The target is the bacterial site-specific recombinase XerC: MPASDDERIAAARAYIEALVSHDADKVPFAPGCTRIEFGVKTGFSGDHLRRSLNGGPQYRIIRGTSVPEFTVDGDVVRAKFDLVTKPSIAGRRVGAHIDETFLIPAEDGTIHHIKAVVRPFLTS

The starting design is a 68-residue minibinder: EEEEEDVDFDIDMEEEDEDLDADESYRKALRILRRASGNSPASQALRIIVLFPLADIAFYRLEQEAAQ

Modelled complex:
């Protein structure tokens, strides 16, 4: 059964929620899923991504995210949101604007590729 | 109502090298980190954000070594 736009958005939302919950067991990664961040390949398989989100200490420093804005264009779901971390620098919280695309074909509704454009910021 | 200051972070990277192996990816992430040298608030913020890719790639490299 082909995945609906809403189901594909839900898959992308599950990934984003896992950044904060540290529970990626239900994120529907394709086995060969890859991820690029900063122009750097950072995800090498669905299993790598799931284990990293579940156990990676770097994700423990995330304080939260804004509510993502989703759009769907063909096989791609795009999410725009802010991520805020727990560390403060000179009294300002460190965060990043995230513009992220998820390759989620309707055929299987799983995430095959993730690309994040990350723009760090400091907030008062 | 958030007030923010953008970190001067200019990664003008050629897109789409999905064939990088883990060692090449790690070295590329380290180059980004080296651009964040210094103690300014902006440099420190960038280093915090770059920890995410560095840790992901390092975790993968350790898994590959353990599987050998």
């Amino acid at each position: 059964m082909p995945a609906s736009d809403d189901e594909r958005i839900a898959a992308a939302r599950a990934y984003i929620e896992a950044l904060v919950s540290h529970d990626a067991d239900k994120v529907p990664f394709a086995p060969g899923c890859t991820r690029i961040e900063f122009g750097v390949k950072t995800g090498f398989s669905g299993d790598h991504l799931r284990r990293s989100l579940n156990g990676g200490p770097q994700y423990r420093i995330i304080r939260g995210t804004s509510v993502p804005e989703f759009t769907v264009d063909g096989d791609v779901v795009r999410a725009k949101f802010d991520l805020v971390t727990k560390p403060s620098i000179a009294g300002r919280r460190v965060g990043a604007h995230i513009d992220e695309t998820f390759l989620i074909p309707a055929e299987d509704g799983t995430i095959h590729h993730i690309k994040a454009v990350v723009r760090p910021f400091l907030t008062s | 109502e958030e007030e923010e200051e953008d970190v001067d972070f200019d990664i003008d990277m050629e897109e789409e090298d999905e064939d990088l192996d883990a060692d090449e990816s790690y070295r590329k992430a380290l180059r980004i980190l080296r651009r964040a040298s210094g103690n300014s608030p902006a440099s420190q913020a960038l280093r915090i954000i770059v920890l995410f890719p560095l840790a992901d790639i390092a975790f993968y490299r350790l898994e590959q070594e353990a599987a050998q």

Its extended N-terminal segment runs along the target's strand at P120 to T123, and a loop leads past the target's F38 and K115. Its first helix meets target residues G39 to F44, while its second lies across V94, the helical stretch from H48 to I61, and I62. All structures and effects on binding here are computational predictions, not measurements. Each mutant is compared with the parent, the best design so far.

In the binder's second helix, P41 rests on the target's I89 and L46 grazes its P120. Is P41G with L46M a predicted improvement or a regression?

Neither; it performs on par, and the parent stays. G41 only brushes the target's I89 and L122, while M46 settles against its F38 and P120. The loss and gain may offset each other.

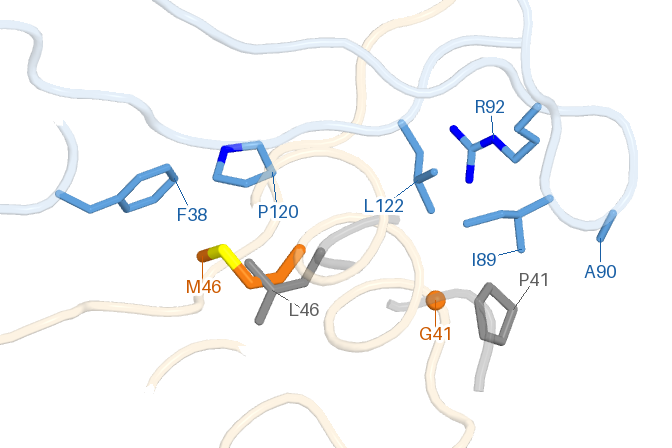
P41G and L46M near target residues F38, I89 and P120, with old side chains gray, new ones orange and the target's residues blue. In every panel, a dashed line is a polar contact in that particular model; the description keeps to bonds found in a majority of the models.

Does L46K alone, which puts a charge in place of that light touch on the target's P120, tighten predicted binding?

No, it is essentially unchanged, and the edit is dropped. K46 finds no lasting partner, so this position probably contributes little.

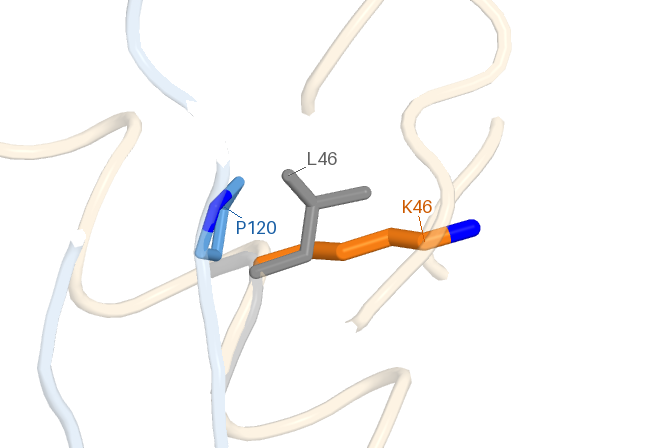
L46K beside the target's P120.

Also in the second helix, P53 skims the target's F38 and T42, and F59 lies against its R51 and S52. How should P53R with F59L rank in predicted binding?

Level with the parent, which stays. R53 makes a salt bridge to the target's E37 and a hydrogen bond to its Y59, but sits near its positive R35. L59 keeps only the target's S52, and the binder's E5 and V7 lose backbone hydrogen bonds, perhaps cancelling the gains.

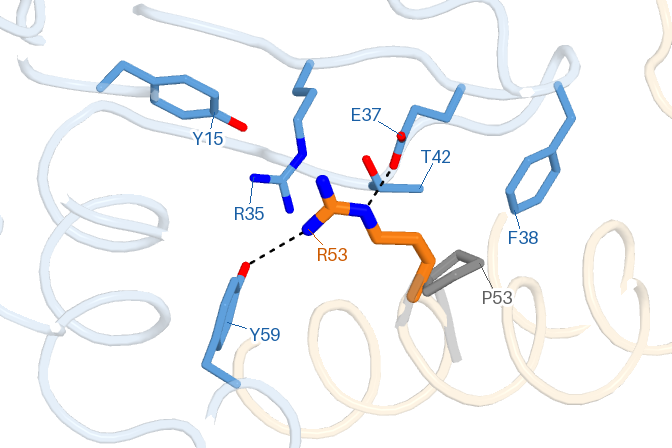
P53R with target residues R35, E37, F38, T42 and Y59.

The binder's E2 grazes the target's T123, and its Y60 rests on the target's F44 and H48. Suppose E2Q and Y60N were present: would the modelled binder be poorer?

Yes, poorer, so both are discarded. The mutant cannot be placed reliably on the target. Losing the tyrosine ring is a plausible cause, though the edits are not separated.

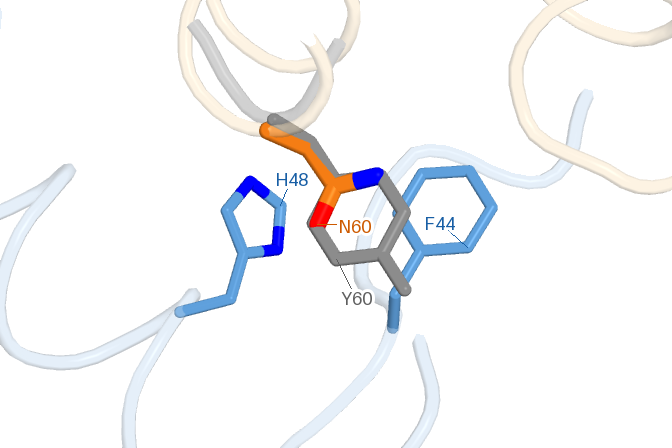
Y60N beside the target's F44 and H48.

The binder's small A45 sits against the target's V94 and L122. What is the expected effect of A45E together with Y60W, which enlarges the ring on the target's F44 and H48?

Binding is expected to diminish greatly, and neither edit is kept. No dependable binding arrangement emerges. A charge among nonpolar side chains could be costly, and tryptophan may not fit where tyrosine does.

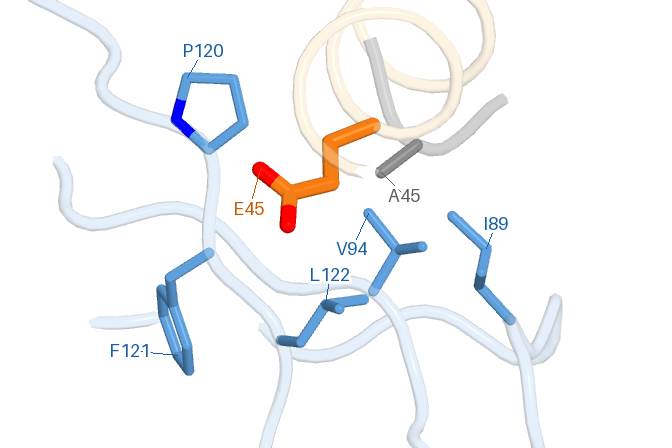
A45E with target residues I89, V94, P120 and L122.

The binder's F52 nestles among the target's Q58, Y59, I61 and I62. Its D56 forms a salt bridge with the target's R35 and hydrogen bonds with H48, S52, Q58 and Y59, but lies near the negative E37. Does F52W with D56E reduce the predicted hold?

Yes, the hold is reduced, and the parent stands. The mutant's placement is uncertain. Both side chains grow, and either might crowd this patch.

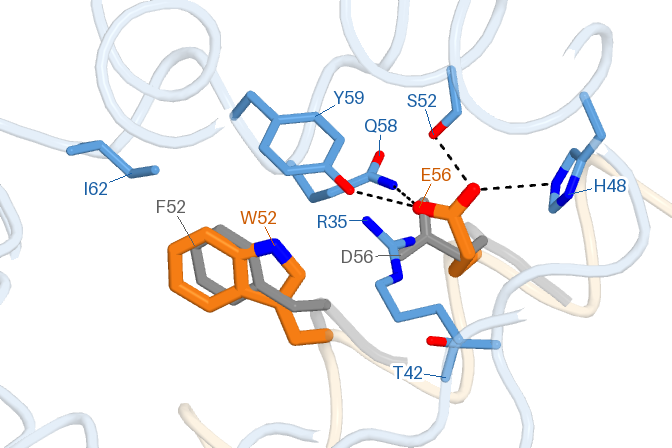
F52W and D56E with target residues R35, H48, Q58, Y59 and I62.

Is F52W by itself, at that same patch from the target's Q58 to I62, a computed improvement or a regression?

A regression, again with no trustworthy placement, so F52 stays. The site seems to suit phenylalanine better than the bulkier ring. This edit could account for the previous result, leaving the effect of D56E unknown.

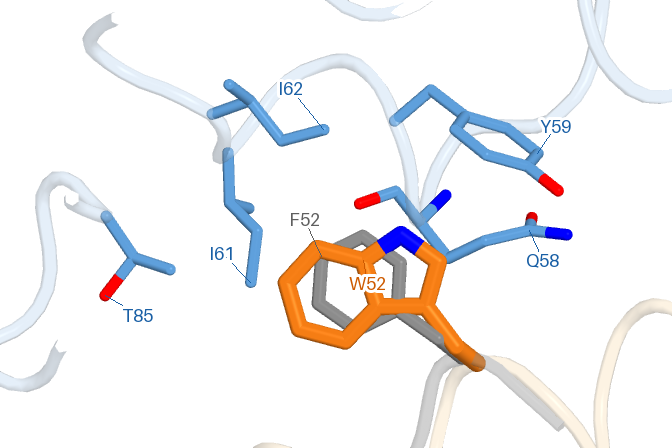
F52W among the target's Q58, Y59, I61 and I62.

In the binder's loop, M13 touches the target's G39, and in its second helix, I48 meets the target's P87, I89 and V94. Is M13Q with I48L predicted to bind more tightly?

Yes, and this mutant becomes the parent. Q13 lies against the target's F38, V117 and V118 and hydrogen bonds to the V118 backbone. L48 trades the target's I89 for I61, and the binder's E14 gains a salt bridge to the target's K115. A better anchored loop may be the reason, but either edit could contribute.

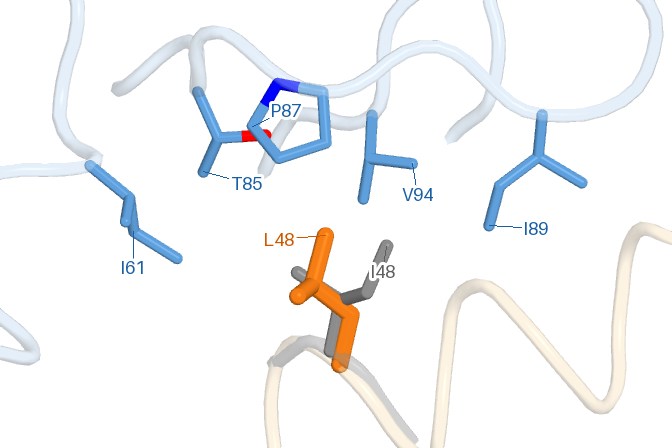
I48L with target residues I61, P87, I89 and V94.

The binder's strand residue E5 makes a salt bridge to the target's R92 and a backbone hydrogen bond to its L122. I32, in the first helix, grazes the target's F38 and V40. Where should E5W with I32P rank in computed binding?

Far below the parent, and both are dropped. W5 lies on the target's P120, the binder's E3 takes over the partners of E5, and its V7 leaves P120. The strand appears to slip out of register. P32 has no stable contact, and proline may also distort its helix.

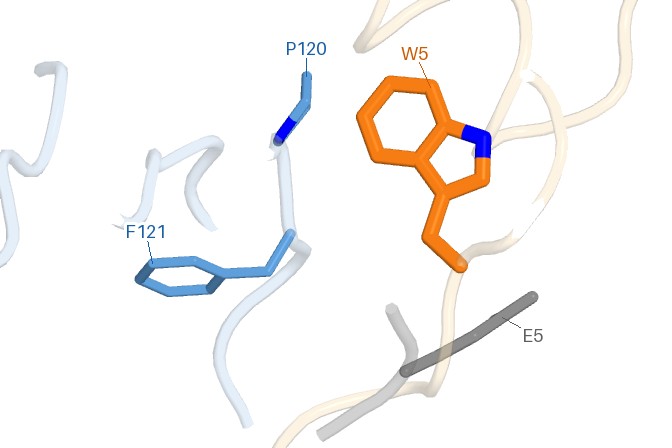
E5W near the target's P120 and F121, with the old binder laid onto the new pose.

The binder's Q13 reaches the target's V118 backbone, while its K28 hydrogen bonds to the target's G39 backbone and rests on V40. With Q13N and K28I, would the predicted binder be poorer?

Yes, a poorer one, so the parent remains. N13 only brushes the target's G39, and I28 keeps V40 without the hydrogen bond. The loop also loses its salt bridge from E14 to the target's K115. Asparagine is probably too short and isoleucine has no polar tip, so either may be responsible.

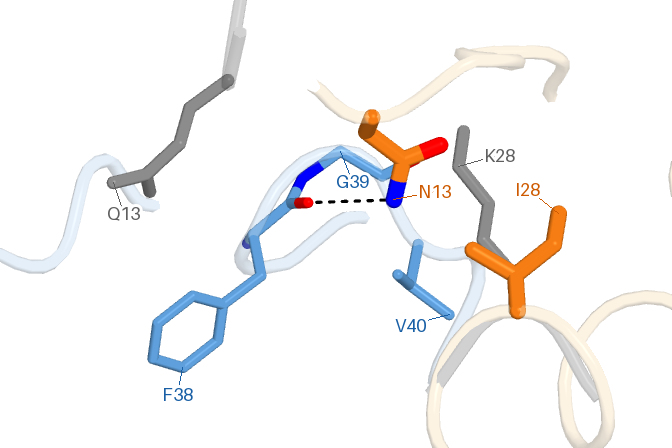
Q13N and K28I near the target's F38, G39 and V40, with the old binder laid onto the new pose.

Just past the binder's strand, V7 lies on the target's P120 and F121 and makes a backbone hydrogen bond to P120. What is V7N expected to do?

It is expected to diminish binding and is not kept. N7 holds no lasting contact, and the binder's E4 and E5 lose their links to the target's H97, F121 and R92. The nonpolar valine likely pins this whole segment down.

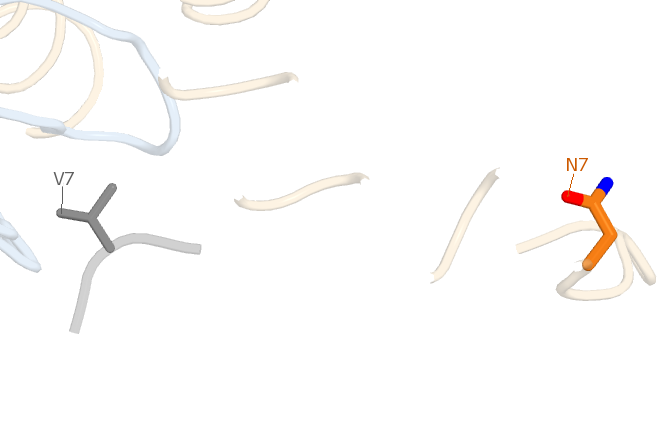
V7N, with the old binder laid onto the new pose and no target residue close enough to draw.

Among the binder's loop residues, E2 skims the target's S124 and D21 skims its F44. Does E2D with D21F reduce the modelled hold?

Yes, it does, and both are set aside. D2 has no regular partner, and F21 still only skims the target's F44. Elsewhere, the loop loses contacts with the target's K115 and V118, which the contacts at the edited positions do not explain.

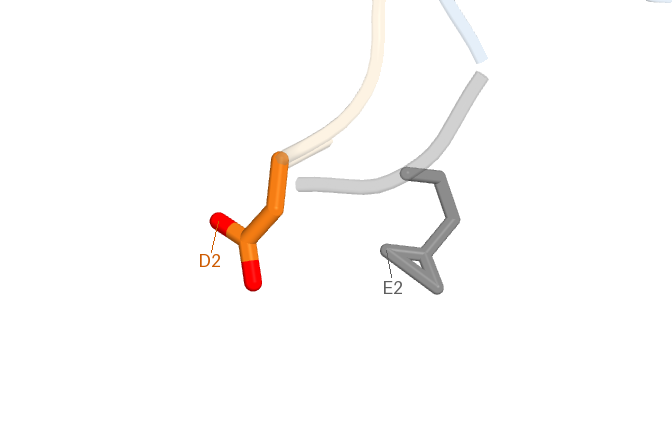
E2D, with the old binder laid onto the new pose and no target residue within drawing range.

The binder's loop residue E16 touches the target's I36, hydrogen bonds to its H113 and forms a salt bridge with its K115. Nearby, L20 grazes the target's K41 and F44. Is E16V with L20Q a predicted improvement or a regression?

An improvement, and both edits pass into the parent. V16 gives up the polar links and sits against the target's I36 and G39, while Q20 stays as peripheral as the leucine. A compact nonpolar contact may suit I36, and glutamine may suit an exposed spot, but the credit cannot be divided.

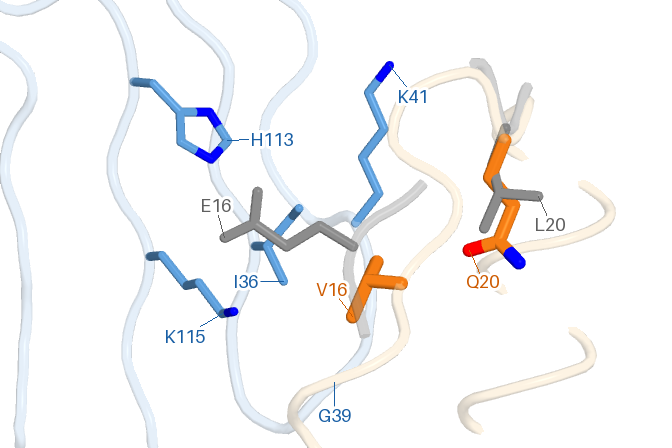
E16V and L20Q with target residues I36, G39, K41, H113 and K115.

The binder's D56 still has its salt bridge to the target's R35, its hydrogen bonds to H48, S52, Q58 and Y59, and the like-charged E37 nearby. Does D56T give tighter predicted binding?

Yes, and it is carried forward. T56 rests on the target's T42 and keeps the hydrogen bond to Q58, while the binder's F59 now meets the target's P57. Removing a partly buried charge near E37 plausibly outweighs the lost polar bonds.

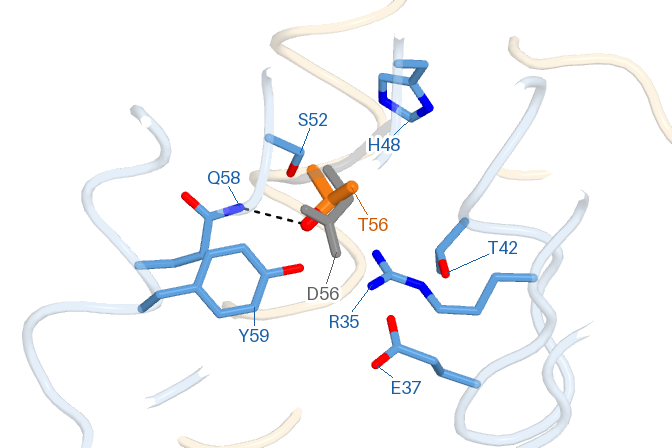
D56T with target residues R35, E37, T42, Q58 and Y59.

The binder's loop residue I11 lightly touches the target's F38, and its helical P53 grazes the target's T42. How should I11V with P53T rank in predicted binding?

Far below the parent, which stays. The mutant has no reliable placement, and such faint contacts do not explain so large a drop. Proline could be shaping the helix, although the earlier mutant containing P53R holds level.

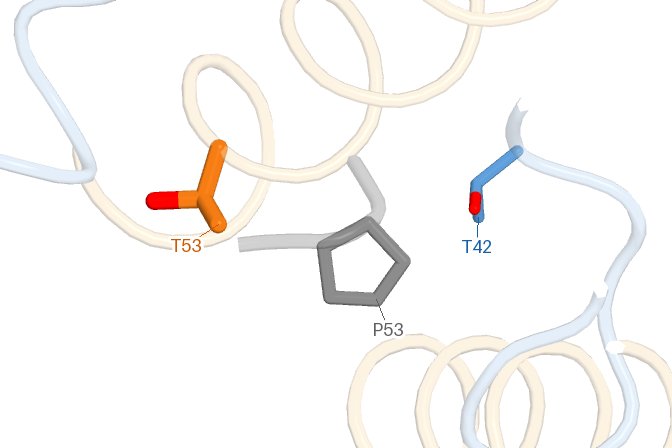
P53T beside the target's T42, with the mutant laid onto the earlier design's pose.

In the binder's strand, D6 now only brushes the target's H97, R119, P120 and F121. Would D6Y make the modelled binder poorer?

Yes, poorer, so D6 is retained. Y6 merely skims the target's P120. The ring seems to find no pocket, and a negative charge may be more useful near the target's R119.

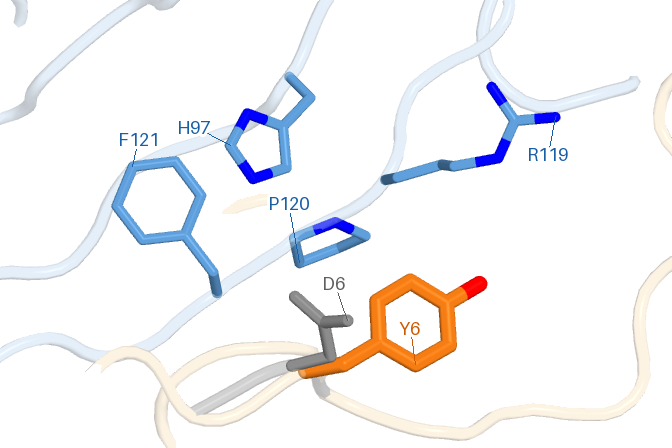
D6Y with target residues H97, R119, P120 and F121.

The best design overall carries M13Q, E16V, L20Q, I48L and D56T, and is predicted to bind far better than the start: EEEEEDVDFDIDQEEVDEDQDADESYRKALRILRRASGNSPASQALRLIVLFPLATIAFYRLEQEAAQ

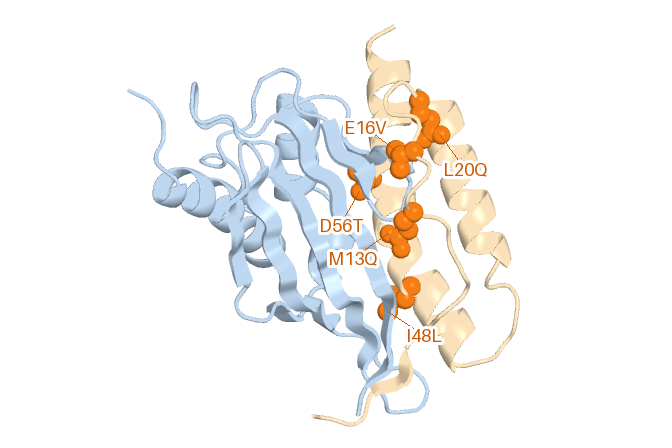
The final complex, with the target pale blue, the binder pale orange and side chains that differ from the start as orange spheres.

What, then, does this target want from a binder?

The predictions favor a strand held in register along the target's P120 to S124, with the binder's E5 facing the target's R92 and a nonpolar V7 on its P120 and F121. In the loop, they favor a glutamine at 13 reaching the target's V118 backbone and a valine at 16 against its I36, although each arrives with another edit. The best design's second helix offers the small A45 and nonpolar L48 to the patch around the target's V94, F52 to its Q58 to I62, a neutral T56 near its E37, and Y60 to its F44 and H48. Binder position 46 appears tolerant.

The predictions argue against a polar residue at binder position 7, tyrosine at 6 and tryptophan at 52. From paired edits only, they also caution against a charge at 45, proline at 32, and replacing E5, Y60 or the Q13 and K28 pair.